Interviewer: The target is an N-acetyltransferase from Actinomycetes, or possibly one domain of it: MTSQGTEESGTSDVSVTNDEAGQQYTASLDGESVGTAAYERSGDSIVFTHTVVEPAAEGRGVGSALVRHALDEAREQQLTVVPKCQFVAAYIERHPEYQDLTN

The starting binder is a nanobody: EVQLQASGGGLVQAGGSLRLSCAASRSILGFFFLGWYRQAPGKQRELVASIFDDGEIYYPDSVKGRFAISRDNAENTVYLQMNSLKPEDTAVYYCNTMSFSSRDFWGQGTQVTVSS

How does it sit?

Designer: Its CDR1 and CDR2 meet the target's loop from E58 to G61 and the helix that follows. Binder F32 in CDR1 and M98 and F100 in CDR3 gather around target F87. On that same helix, target R94 is surrounded by binder F33, F52 and Y58, plus framework Y37 and L47. Numbering runs sequentially along each chain, without an antibody scheme. All structures and outcomes here are computed by a prediction model, and none is measured.

Interviewer: The first round mutates the binder with G30L/D53Y/D54S. What happens?

Designer: It is predicted to bind far more weakly, with no reliable pose. In CDR2, D53 normally hydrogen-bonds to target S64 and the backbone of G61, G63 and S64, while D54 forms a salt bridge with target R68. G30 in CDR1 only grazes the target. Both acids go at once, so the cause is unresolved.

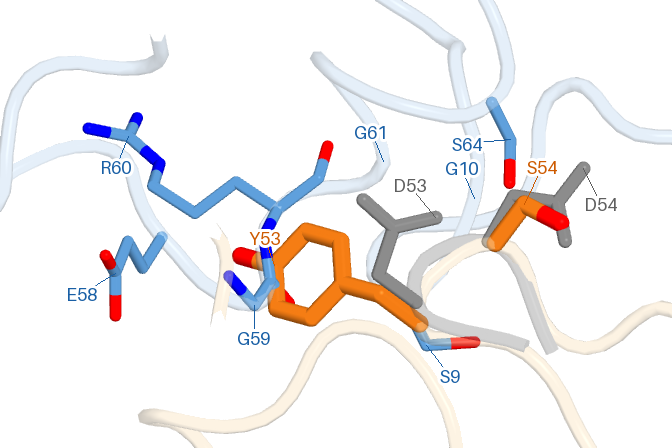
D53Y and D54S overlaid on the earlier pose near target G59, G61 and S64, with old side chains gray, new ones orange and target residues blue. Dashes in these pictures mark polar contacts in a single prediction; the discussion ignores those that don't recur across predictions.

Interviewer: What about D53E alone?

Designer: A large predicted loss. Glutamate still hydrogen-bonds to the target backbone from G61 through S64. However, the backbone-to-backbone bonds from binder position 53 to target G61 and binder L29 to target G59 disappear, and D54 stops packing on target S64. The extra carbon probably nudges the binder's loops away.

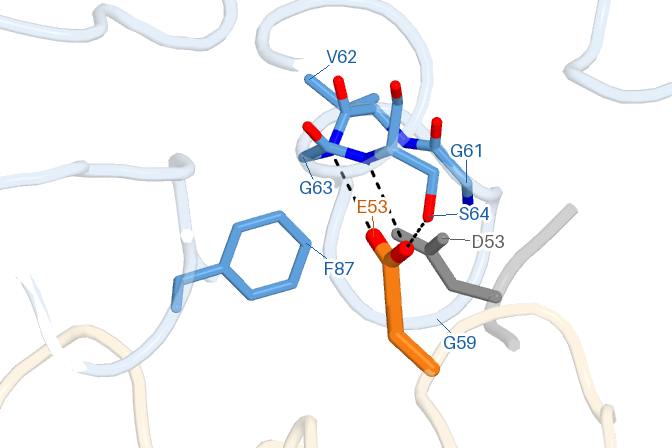
D53E beside target G61, V62, G63 and S64.

Interviewer: And S50E/D53N/Y58D?

Designer: Predicted affinity falls steeply, and no dependable pose emerges. In the baseline, the best design so far, S50 brushes target R94 and Y58 lies against it. Acids might seem suited to that arginine, but D53 loses its charge too, so they can't be judged separately.

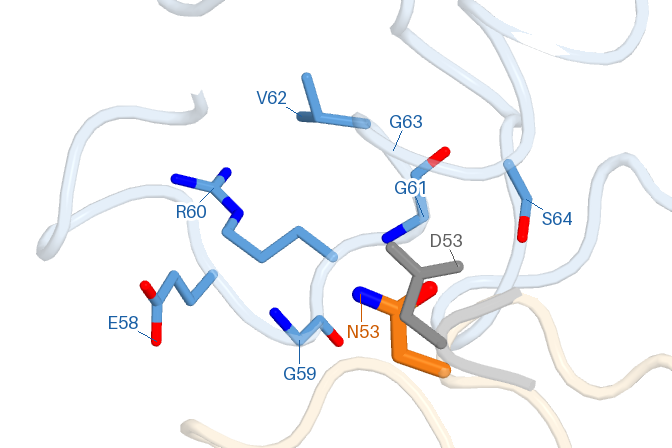
D53N overlaid on the earlier pose, with target E58 through S64.

Interviewer: Then D53N by itself?

Designer: Predicted binding is far weaker, again without a trustworthy pose. Asparagine is about the size of aspartate, but neutral. Target V62 to S64 begin a helix, where exposed backbone NH groups generally welcome a negative charge. I infer that D53 caps that helix and needs its charge as well as its short reach.

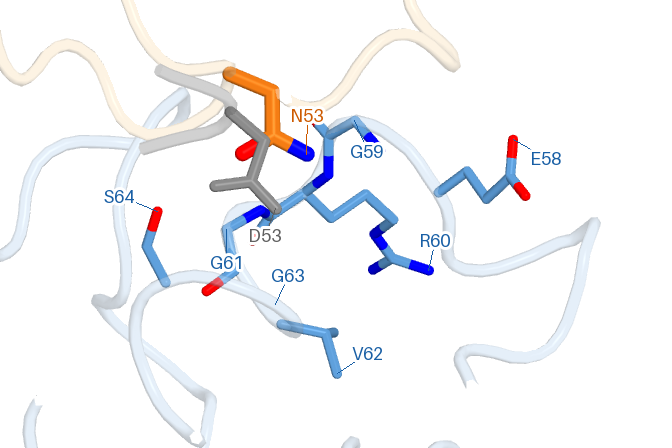
D53N alone, overlaid on the earlier pose near target G61, G63 and S64.

Interviewer: How does D53T/D54R/Y58R fare?

Designer: It is predicted to be very harmful, and the placement is uncertain. Threonine removes the carboxylate at the helix start, while the new arginines replace partners of target R68 and R94. Charge repulsion is plausible, though losing D53 could be enough.

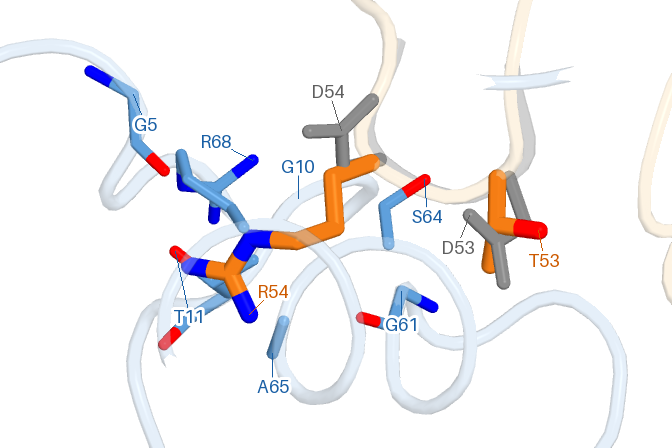
D53T and D54R overlaid on the earlier pose near target G61, S64 and R68.

Interviewer: What does D53Q do?

Designer: Predicted affinity drops sharply. There is no credible pose to read contacts from, but glutamine is both longer than aspartate and uncharged, so it probably can't reproduce the bonds around target S64.

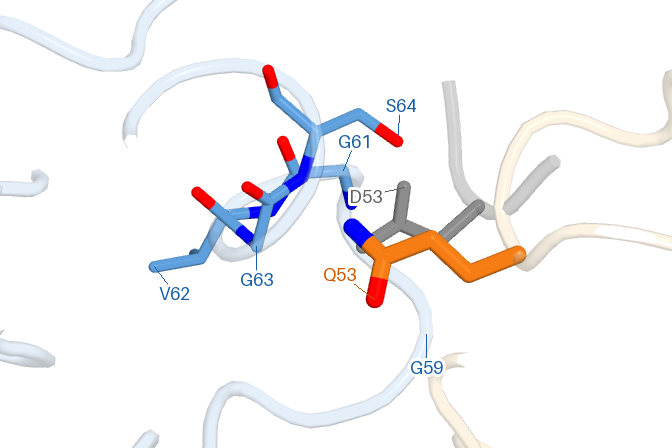
D53Q with target G59 and G61 through S64.

Interviewer: And reversing the charge with D53R?

Designer: Another large predicted loss, with no settled pose. A long, positive side chain seems poorly matched to the backbone NH groups that aspartate engages.

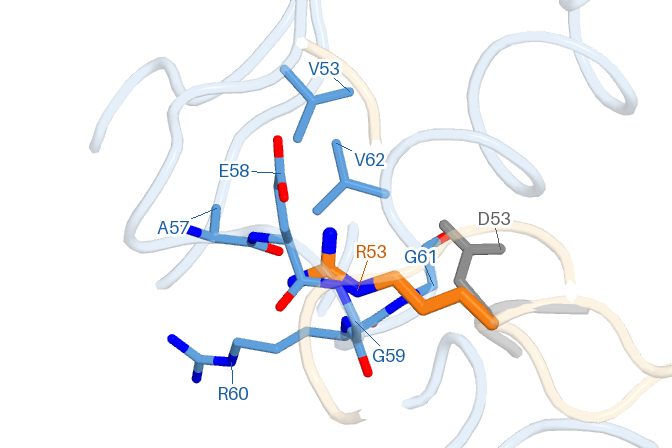
D53R overlaid on the earlier pose, with target A57 through V62.

Interviewer: What comes of G30N/D53H/E56S?

Designer: The variant is predicted to bind much more weakly and has no convincing placement. It replaces the capping aspartate with a ring, enlarges G30, and removes the CDR2 glutamate that hydrogen-bonds to target H95. Their separate effects are unknown.

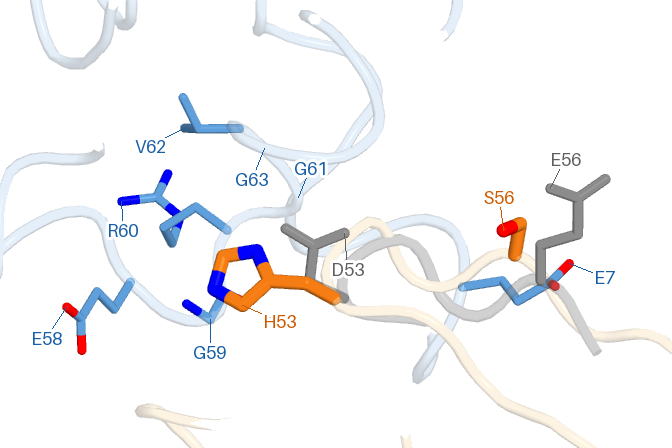
D53H and E56S, with target E58 through G63.

Interviewer: Over in CDR1, what about F33V?

Designer: That is a predicted gain, and it becomes the baseline. Phenylalanine rests on target A90 and R94, whereas valine only grazes R94. Less contact doesn't by itself explain a gain. Perhaps the ring crowds this helix and a smaller side chain lets the neighbors settle.

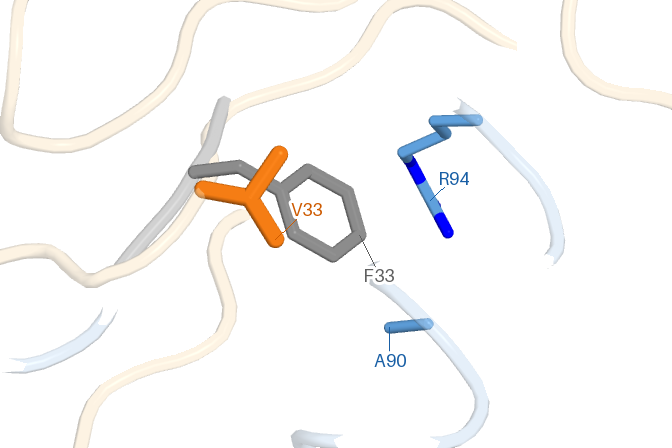
F33V beside target A90 and R94.

Interviewer: Building on that, G30S/M98L/S102G?

Designer: Predicted binding is stronger, so all three carry forward. L98 keeps methionine's packing on target Q86 and F87 but leaves A90. S30 grazes target E58, and G102 comes within light reach of Q86 and F87. Binder L29, F32 and V33 gain packing on target G59, S64 and R94 respectively, while others slip, including F32 on target Y91. The interface seems to reseat, and no single mutation can take the credit.

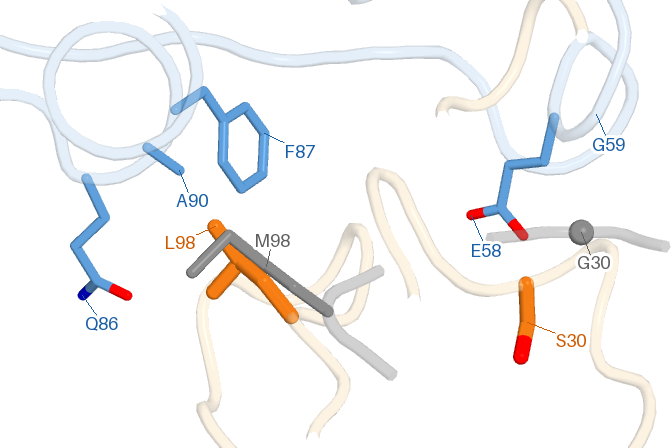
M98L and G30S with target E58, G59, Q86, F87 and A90.

Interviewer: Next is F31L/Y58T/G102S.

Designer: Predicted affinity falls. Position 31 has no lasting target contact either way, and position 102 keeps its light touch. Y58 packs on target R94 and P96 in this baseline, whereas threonine moves to H95. Binder S50 gains a hydrogen bond to R94. The lost packing may matter, but so may changes in loop shape.

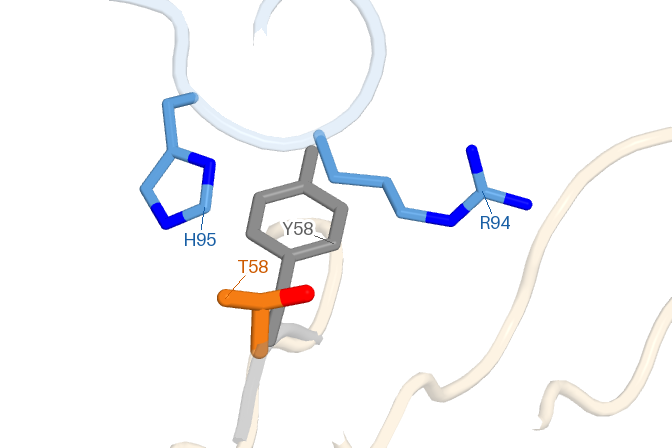
Y58T near target R94 and H95, with the old binder overlaid on the new pose.

Interviewer: What about F100S in CDR3?

Designer: It is predicted to be harmful. The phenylalanine covers target V53 and E58, while serine offers just a hydrogen bond to E58. Binder F32 picks up target T51 and V53 but leaves S64, and D53 loses a backbone bond it has in this baseline, to target V62. A small polar group apparently can't replace that hydrophobic cover.

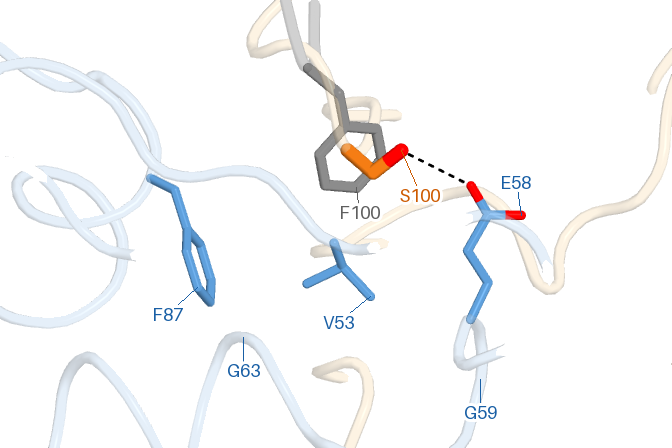
F100S with target V53, E58, G63 and F87.

Interviewer: And L98Y/G102D/R103S?

Designer: This one is predicted to bind more weakly. Tyrosine adds target A90 to the packing on Q86 and F87, but positions 102 and 103 lose their light contacts there. Binder V33 also stops packing on target R94, and D53 loses its bond to target V62. Extra bulk may shift the binder, though the mutations aren't separated.

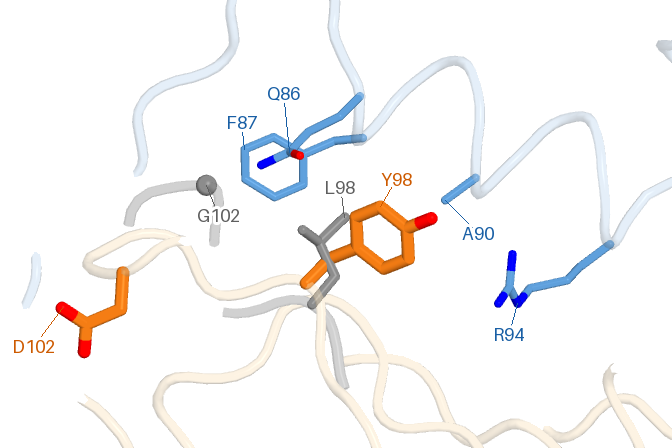
L98Y and G102D near target Q86, F87, A90 and R94.

Interviewer: How about S30G/Y58H/L98I?

Designer: A predicted loss. Glycine grazes target E58 just as serine does, and histidine keeps target R94 while trading P96 for H95. Isoleucine retains target Q86 but loses F87, and binder V33 loses its packing on R94. Leucine's shape may reach F87 better, but that is an inference from a combined change.

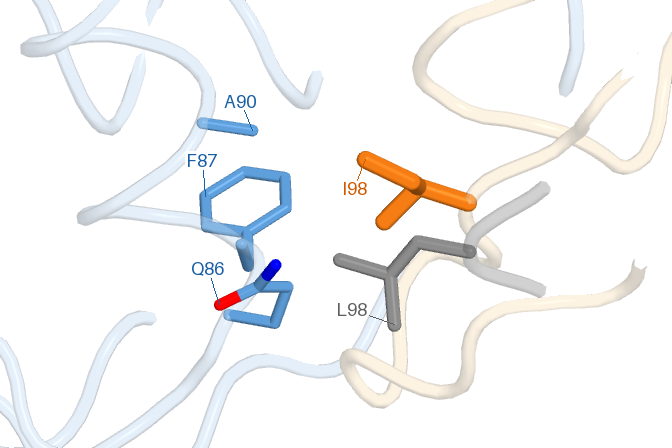
L98I beside target Q86, F87 and A90.

Interviewer: What happens with D53K/Y58A/L98N?

Designer: Predicted binding is much weaker, with no reliable pose. Lysine puts a positive charge at the helix start, alanine removes the ring against target R94, and asparagine brings a polar group to target F87. Given the single mutations at position 53, the lysine could account for it.

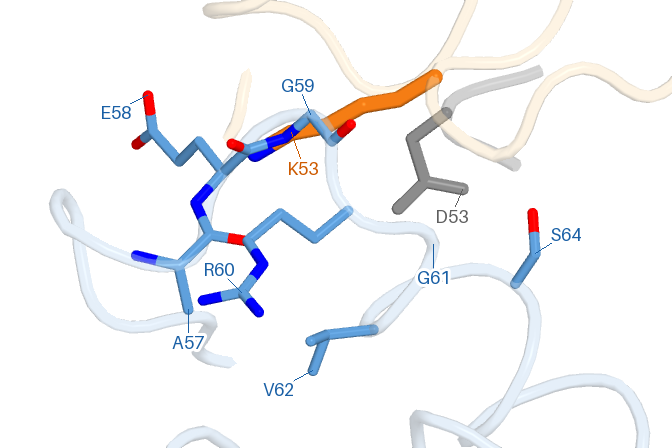
D53K overlaid on the earlier pose near target G59, G61, V62 and S64.

Interviewer: And Y58V on its own?

Designer: It is predicted to bind more tightly and becomes the baseline. Valine keeps the packing on target R94 and gives up P96, while binder S50 gains a hydrogen bond to R94. That bond also appears in variants with predicted losses, so it is no guarantee. A compact nonpolar group may simply fit well along the arginine's carbon chain.

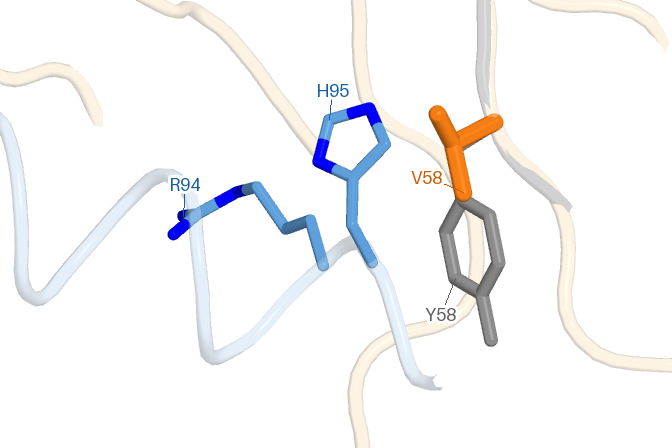
Y58V near target R94 and H95, with the old binder overlaid on the new pose.

Interviewer: What about its neighbor, I57T?

Designer: Predicted affinity is essentially unchanged, so the baseline keeps isoleucine. I57 touches G5 near the target's N-terminus, while threonine makes no lasting contact. That touch seems to contribute little.

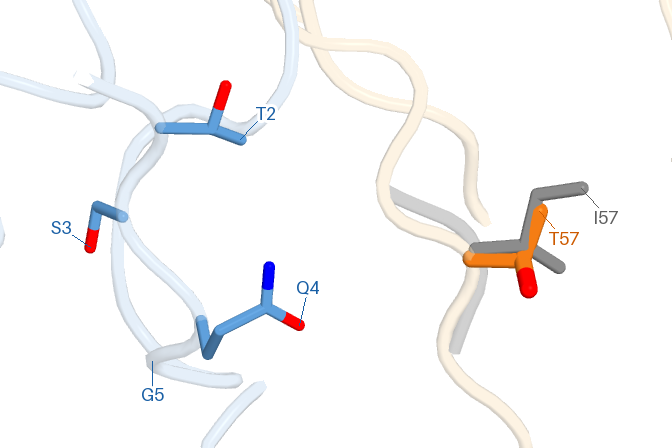
I57T with target T2 through G5.

Interviewer: Which design comes out best overall?

Designer: The one carrying G30S/F33V/Y58V/M98L/S102G. It is predicted to bind far more tightly than the start, with a confidently modelled interface: EVQLQASGGGLVQAGGSLRLSCAASRSILSFFVLGWYRQAPGKQRELVASIFDDGEIVYPDSVKGRFAISRDNAENTVYLQMNSLKPEDTAVYYCNTLSFSGRDFWGQGTQVTVSS

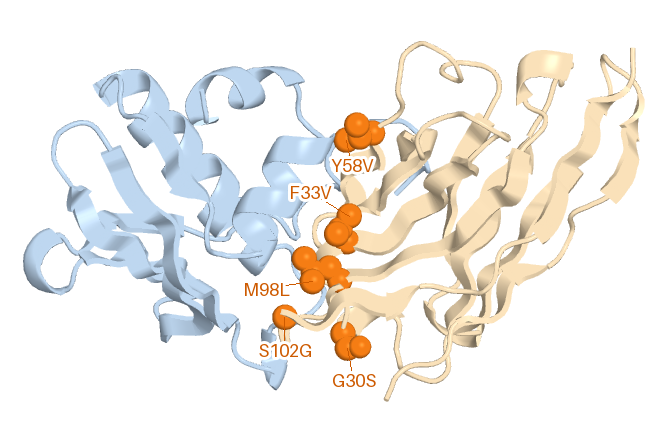
The final complex, with the target pale blue, the binder pale orange and side chains that differ from the start as orange spheres.

Interviewer: So what does this target want from a binder?

Designer: Above all, the predictions favor aspartate at binder position 53, short and negative, against target G61 to S64. Every replacement tried, even glutamate or asparagine alone, brings a large predicted loss. Nearby, binder D54 pairs with target R68 and E56 with target H95, though neither is tested alone.

Around target R94, they favor compact valines over aromatic rings at binder positions 33 and 58, alongside the retained F52 and L47 and hydrogen bonds from Y37 and S50. On the other side, they favor a large hydrophobic residue at position 100 to cover target V53. Binder F32 and L98 pack on target F87, although support for leucine, like that for S30 and G102, comes only from combined mutations.

The things to avoid are changing the length or charge of D53, making F100 small and polar, and assuming that more contact means stronger predicted binding.